# Side-chain swaps in a minibinder against an Actinomycetes ATPase

The target is an ATPase from Actinomycetes, possibly a single domain of it.

Target sequence: MPLDIAKFNSAYSDARGRVRREGSEVEEEQTRLRDLVPEDASAEHLEWANALIASLAEPAAPPREYSELYHEAAQIQAAAYAIDGTVEEQVEALSTARRRIWEIADRAAPEEAPDIRAMTRSMEHVESGLRDPLWPAEGQSGQDS

Starting binder: SFLLAQAKKMLIEFEQGPYRKELSEMSDLLKAQKKMLDSISDDDESDESEDKIEAVMDSFKVLKKMAEKKQ

Modelled complex:
Amino acid sequence: MPLDIAKFNSAYSDARGRVRREGSEVEEEQTRLRDLVPEDASAEHLEWANALIASLAEPAAPPREYSELYHEAAQIQAAAYAIDGTVEEQVEALSTARRRIWEIADRAAPEEAPDIRAMTRSMEHVESGLRDPLWPAEGQSGQDS
Amino acid sequence: SFLLAQAKKMLIEFEQGPYRKELSEMSDLLKAQKKMLDSISDDDESDESEDKIEAVMDSFKVLKKMAEKKQ
């Protein structure tokens, strides 16, 4: 019987919320989620589901506040990703946004500048894929993150 | 919301990034995440919507690791 992915997604979301916000017992939630996973699910579905179940035991990352500069950079990135158009128009939007984001990073606090610059690296990968319709994700040497 | 925007960026980076072939082999998992994100309004700030967004982001992290193992 195949894994019901939508049902598992909803159950995991709810379990995550109970663990993180309401202090629910991790092992009880993990047991409940395992009951949703068929023993004969595909290897990929098992790997995916079991990894999510295990992740409930990982400590929550502390909340992080981002600066106004970080939010500005993130909005520029989101707008560039949303551009609909020809490949050339999409690449130009990404290239322009990367330069603007880099300029923001130059003004950011040293603790935050690397995170803002990481946005430009992600956008470079998207640009590379757009420019090469036969770009094998594997043909790019593993320099991307 | 900011968190929803981050999750949508991860989706675009999966669909057009260096792992897109490996992720196409797991397309049913990726489609389910997209469907969950599409169900969330941009102005929804509820705890329930945040739980959904965080769950999708956790799933994307797992899918990225699975895709890396295929390379």
């Amino acid at each position: 019987m195949p894994l019901d992915i939508a049902k598992f997604n909803s159950a995991y979301s709810d379990a995550r919320g109970r663990v993180r916000r309401e202090g629910s017992e991790v092992e009880e939630e993990q047991t409940r989620l395992r009951d949703l996973v068929p023993e004969d699910a595909s290897a990929e579905h098992l790997e995916w589901a079991n990894a999510l179940i295990a992740s409930l035991a990982e400590p929550a990352a502390p909340p992080r506040e981002y600066s106004e500069l970080y939010h500005e950079a993130a909005q520029i990135q989101a707008a560039a990703y949303a551009i609909d158009g020809t490949v050339e128009e999409q690449v130009e939007a990404l290239s322009t946004a990367r330069r603007r984001i880099w300029e923001i990073a130059d003004r950011a606090a040293p603790e935050e500048a690397p995170d803002i610059r990481a946005m430009t690296r992600s956008m470079e990968h998207v640009e590379s894929g757009l420019r090469d319709p036969l770009w094998p994700a594997e043909g790019q040497s593993g320099q991307d993150s | 919301s900011f968190l929803l925007a981050q999750a949508k960026k991860m989706l675009i980076e999966f669909e057009q990034g260096p792992y897109r072939k490996e992720l196409s082999e797991m397309s049913d998992l990726l489609k389910a995440q997209k469907k969950m994100l599409d169900s969330i309004s941009d102005d929804d700030e509820s705890d329930e919507s945040e739980d959904k967004i965080e769950a999708v982001m956790d799933s994307f992290k797992v899918l990225k690791k699975m895709a890396e193992k295929k390379q």

All structures and rankings here were computed, so every change in binding is a prediction rather than a lab measurement.

## The loop after helix 1 and the contacts near target Glu44

Pro18Ala + Lys21Met ranked about the same as the starting binder. Binder Pro18, in the loop after helix 1, had rested against target His125, and alanine gave up that contact at no evident cost. Position 21 in helix 2 had no consistent partner as either lysine or methionine.

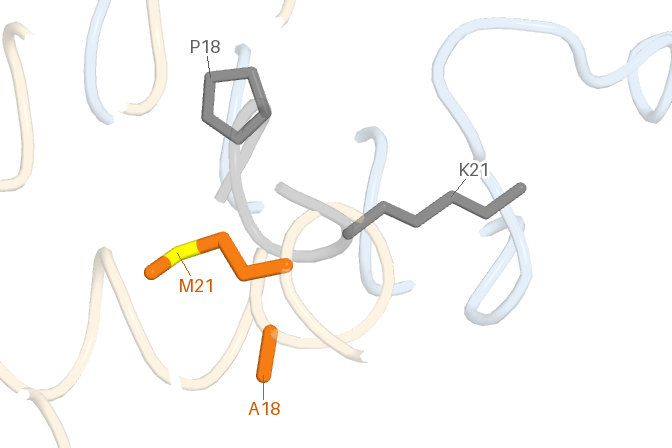
Pro18Ala + Lys21Met, with the old binder overlaid on the new pose; close-ups show old side chains in gray, new ones in orange and target residues in blue, though none is near enough here. The close-ups each come from a single predicted structure, whose polar contacts are dashed; the text follows the consensus of the predictions, so the two can differ.

Glu22Asp + Lys70Met also left the ranking level. Binder position 22 in helix 2 stayed out of steady contact, while methionine at 70 in helix 3 removed a salt bridge to target Glu44. That ion pair seemed dispensable, as exposed ones often are.

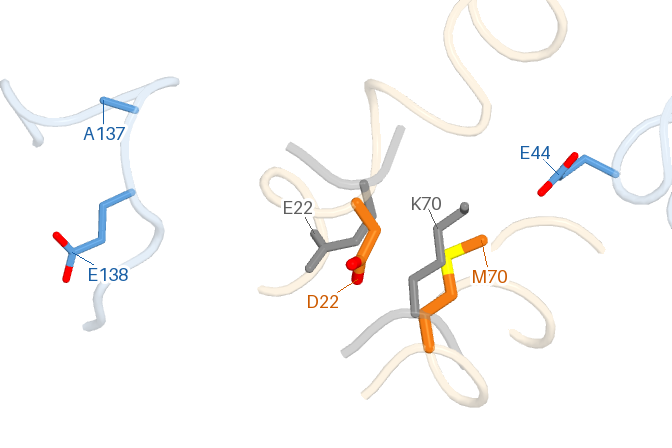
Lys70Met + Glu22Asp, with target Glu44, Ala137 and Glu138.

Glu25Asn made no real difference. Binder Glu25 in helix 2 had sat near the equally negative target Glu44, and the neutral asparagine only grazed it. Removing this possible repulsion brought no predicted benefit.

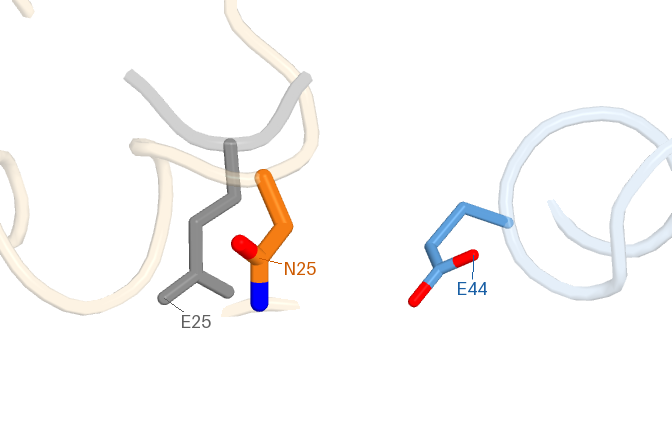
Glu25Asn beside target Glu44.

## Helix 3 along target Tyr12 and Trp48

Pro18Arg + Ala55Trp ranked level with the start. Arginine kept the loop's contact with target His125. In helix 3, binder Ala55 had lain against target Tyr12 and Ser13; tryptophan also reached Asn9 and Arg16 and hydrogen-bonded to Ser13. However, binder Asp58 and Ser59 lost their hydrogen bonds to target Tyr12 and Trp48, so gains and losses may have cancelled.

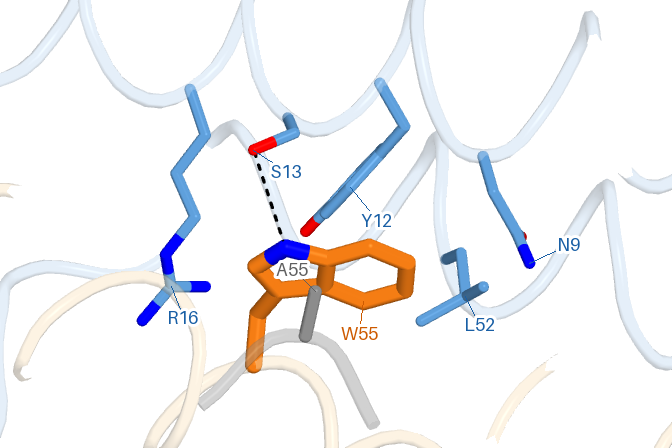
Ala55Trp among target Asn9, Tyr12, Ser13, Arg16 and Leu52.

With Leu63Phe, the ranking again held steady. Both side chains leaned on target Trp48, but with the bulkier ring, binder Ser59 no longer packed against Trp48 and binder Val62 lost target Leu52. Leucine was apparently large enough.

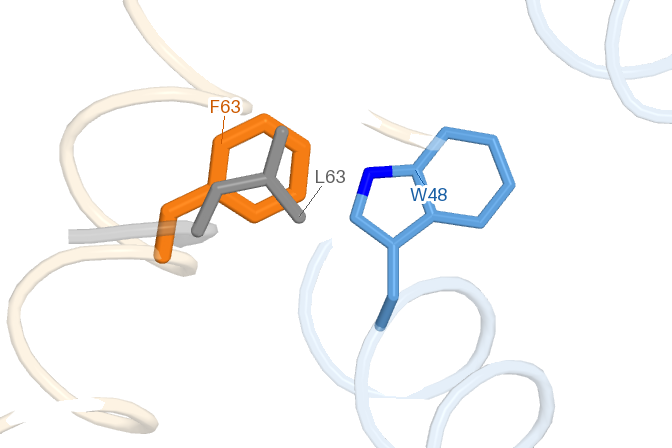
Leu63Phe against target Trp48.

Gln6Ala + Ile12Val + Asp58Pro ranked far worse. The mutant could not be placed reliably on the target, so only the old contacts offered clues. In helix 1, binder Gln6 had brushed target Tyr70 and binder Ile12 had packed against target Tyr81. Binder Asp58 had hydrogen-bonded to target Tyr12 and paired with Arg16. Proline can do neither and tends to disrupt helices, making it the likeliest culprit, though it was not tested alone.

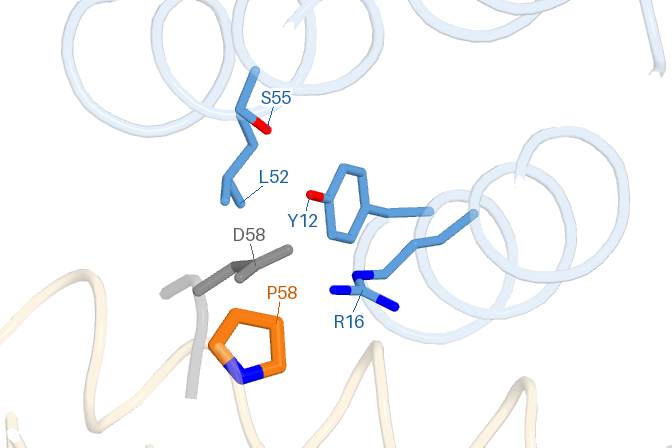
Asp58Pro, overlaid on the earlier design's pose, with target Tyr12, Arg16, Leu52 and Ser55.

## Helix 1 beside target His125 and Val126

Glu13Met + Gln16Lys ranked better and became the best design so far. Methionine at binder position 13 gave up glutamate's hydrogen bond to target Tyr81, kept Ser122 and added His125. Lysine at 16 lay against target Val126, as glutamine had. Nearby, binder Pro18 gained target Pro136, and binder Arg20 hydrogen-bonded to the backbone of target Pro133. A closer fit to that target loop might have helped, but this mutant could not separate the two swaps. Both were carried forward.

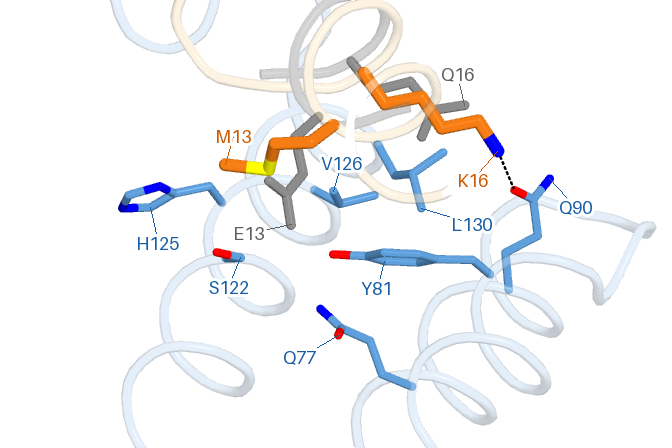
Gln16Lys + Glu13Met, with target Gln77, Tyr81, Gln90, Ser122, His125, Val126 and Leu130.

## The patch around target Ile5, Asn9 and Trp48

Met36Val neither raised nor lowered the ranking against the new best design. Binder Met36 in helix 2 had packed against target Asn9, which the shorter valine hardly reached, so this contact probably contributed little.

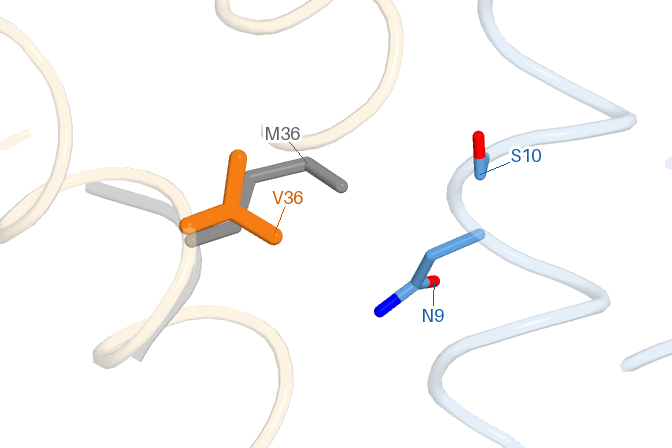
Met36Val near target Asn9 and Ser10.

Gln33Arg + Ser59Met came out far worse, with no trustworthy binding pose. Binder Gln33 in helix 2 had hydrogen-bonded to target Asn9, and binder Ser59 in helix 3 to target Trp48. Both replacements were larger, and methionine lacks serine's hydroxyl. Crowding or lost hydrogen bonds could explain the drop, and either swap could have been responsible.

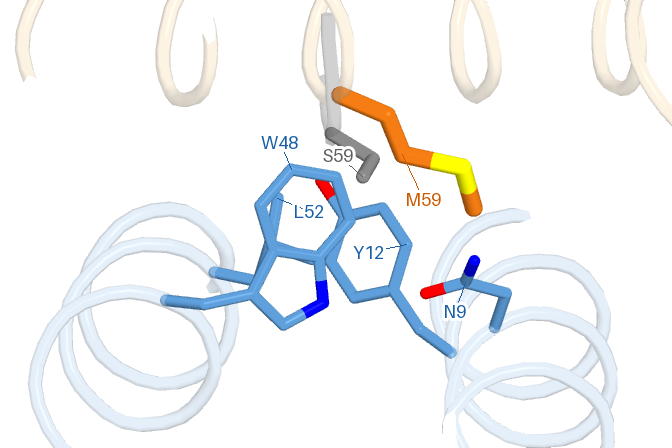
Ser59Met with target Asn9, Tyr12, Trp48 and Leu52.

Gln6Met + Leu29Ala ranked worse. Binder position 6 went from skimming target Tyr70 to having no regular partner. Binder Leu29 in helix 2 had spanned target Ile5, His45 and Trp48, whereas alanine reached only Trp48. Leaving that largely hydrophobic patch underfilled was a plausible cause, although binder Met13 and Pro18 also lost contacts.

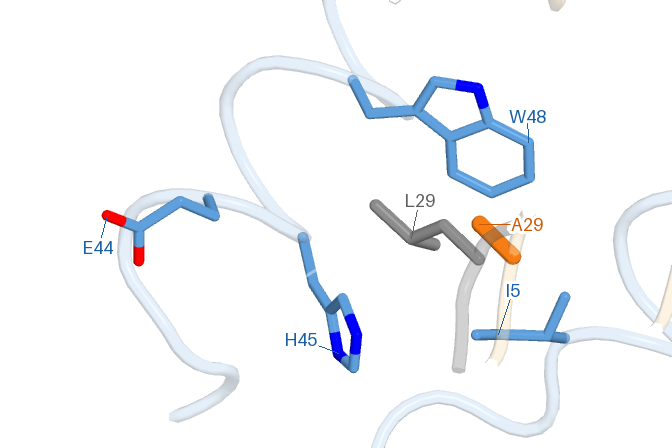
Leu29Ala with target Ile5, Glu44, His45 and Trp48.

## Helix 1 across target Tyr81 and Val126

Lys9Val + Lys16Trp also ranked below the best design so far. Valine at binder position 9 stayed against target Gln77 and Tyr81, but lost Ala78 and lysine's hydrogen bond to Gln77. Tryptophan at 16 extended beyond target Val126 to Gly129 and Pro136. Touching more of the target did not compensate, perhaps because the swaps removed two positive charges facing an acidic protein.

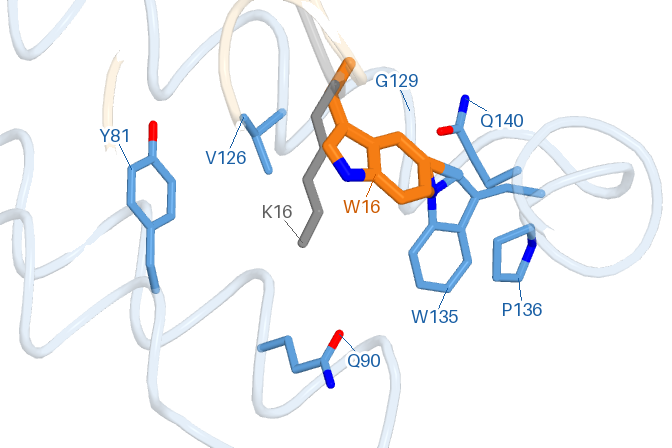
Lys16Trp with target Tyr81, Gln90, Val126, Gly129, Trp135, Pro136 and Gln140.

## Helices 2 and 3 around target His45

Leu29Phe + Asp58Pro + Met66Phe fell far down the ranking. Phenylalanine at binder position 29 kept leucine's partners, target Ile5, His45 and Trp48. At 66 in helix 3, it kept target Glu44 but lost Glu47 and Trp48. Proline at 58 lost the hydrogen bond to target Tyr12 and the salt bridge to Arg16, and binder Asp28 no longer hydrogen-bonded to target His45. This second large drop with Asp58Pro strengthened the suspicion against it without isolating it.

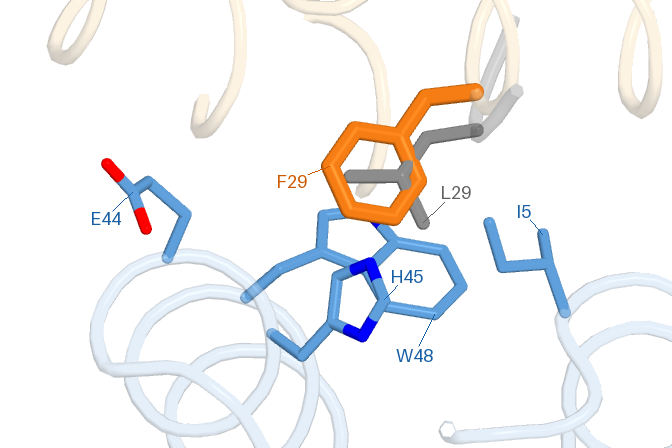
Leu29Phe with target Ile5, Glu44, His45 and Trp48.

Asp28Tyr ranked worse. Tyrosine still packed against target Ile5 but lacked aspartate's hydrogen bond to target His45. As a lone swap, it showed that the predictions preferred aspartate at this helix 2 position, probably because a short carboxylate suited the histidine.

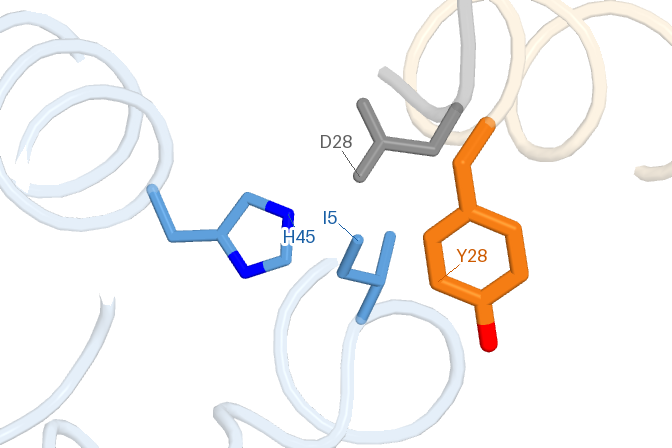
Asp28Tyr beside target Ile5 and His45.

## The face around target Gln77, Ala78 and Tyr81

Met13Glu ranked better and took over as the best design so far. Binder Met13 had packed against target Ser122 and His125; the restored glutamate instead lay against Tyr81 and hydrogen-bonded to both Gln77 and Tyr81. These polar partners apparently suited a carboxylate. The binder now differed from the start only by Gln16Lys, so that swap accounted for the earlier gain, although its unchanged contact with target Val126 did not explain why.

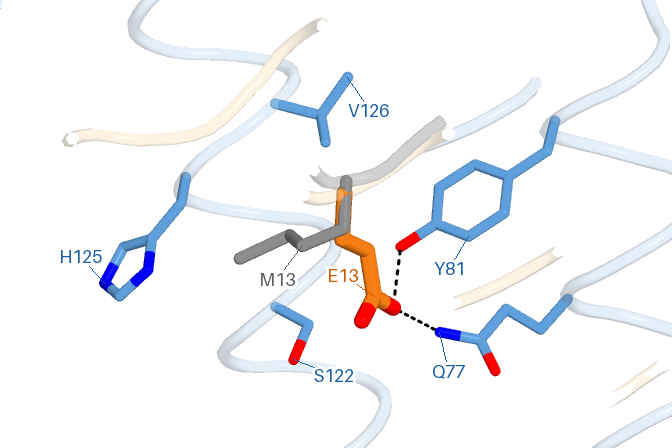
Met13Glu with target Gln77, Tyr81, Ser122, His125 and Val126.

Lys9Val + Val62Ile tied, roughly, with that design and was not kept. Binder position 9 traded its contact and hydrogen bond with target Gln77 for packing against Ala78, while keeping Tyr81. Isoleucine at 62 in helix 3 met the same target Trp48, Ala51 and Leu52 as valine. With Lys9Val apparently tolerated here, Lys16Trp became the likelier cause of the earlier drop.

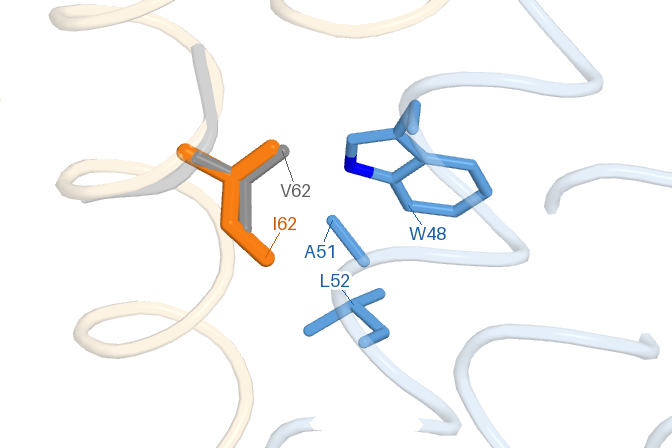
Val62Ile against target Trp48, Ala51 and Leu52.

Ala5Gln + Lys9Val + Phe14Leu ranked better, and all three helix 1 swaps were kept. Binder Ala5 had lacked a steady partner, but glutamine reached target Ala78. Valine at 9 again exchanged target Gln77 for Ala78 while holding Tyr81, and position 14 had no lasting target contact before or after. Binder Phe2 also gained target Ala74, as it had in several unimproved mutants. Better coverage of Ala78 might explain the gain, but no swap could take individual credit.

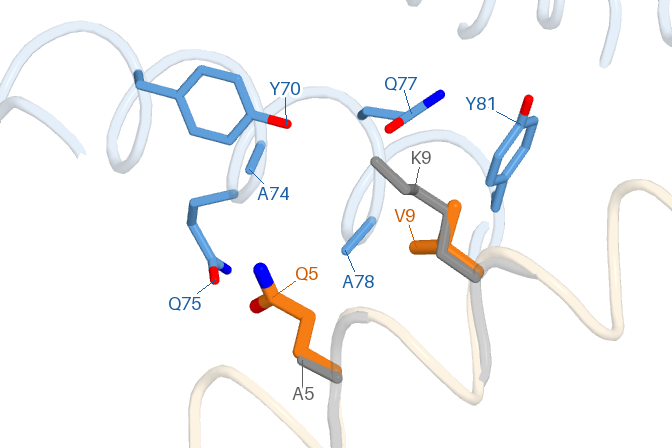
Lys9Val + Ala5Gln with target Tyr70, Ala74, Gln75, Gln77, Ala78 and Tyr81.

## What this target wants from a binder

The best design overall carried Ala5Gln + Lys9Val + Phe14Leu + Gln16Lys. It ranked far better than the start and had a confidently predicted interface.

Final binder: SFLLQQAKVMLIELEKGPYRKELSEMSDLLKAQKKMLDSISDDDESDESEDKIEAVMDSFKVLKKMAEKKQ

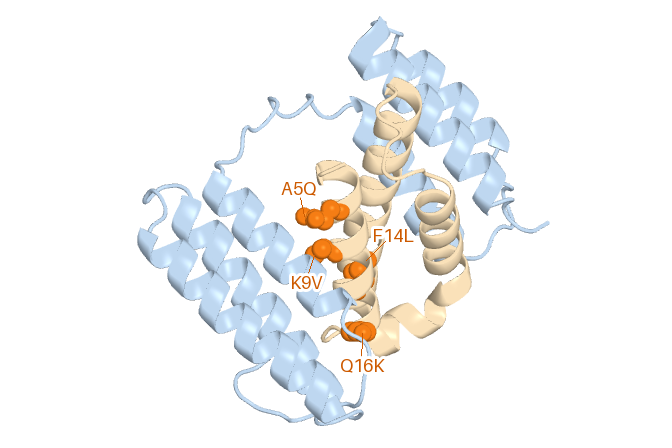
The whole final complex, with the target in pale blue, the binder in pale orange and side chains that differ from the start as orange spheres.

On binder helix 1, the predictions favored glutamate at 13 for hydrogen bonds to target Gln77 and Tyr81, and lysine at 16 beside target Val126. Binder Gln5 and Val9 around target Ala78 were favored as a set with Leu14. Binder Phe2 and Ile12 supplied hydrophobic packing against the target's aromatic residues, though neither was tested alone.

On helices 2 and 3, the predictions favored aspartate at 28 for target His45. Combined swaps also argued for keeping a sizeable hydrophobic residue at 29, the polar Gln33 and Ser59 facing target Asn9 and Trp48, and Asp58 between target Tyr12 and Arg16. Moderate aliphatic side chains sufficed at binder positions 62 and 63, while 18, 21, 22, 25, 36 and 70 tolerated the swaps tried.

The main things to avoid were proline within helix 3 and bulky replacements for hydrogen-bonding residues. No mutant that introduced an aromatic ring ranked better, even when the ring touched more of the target.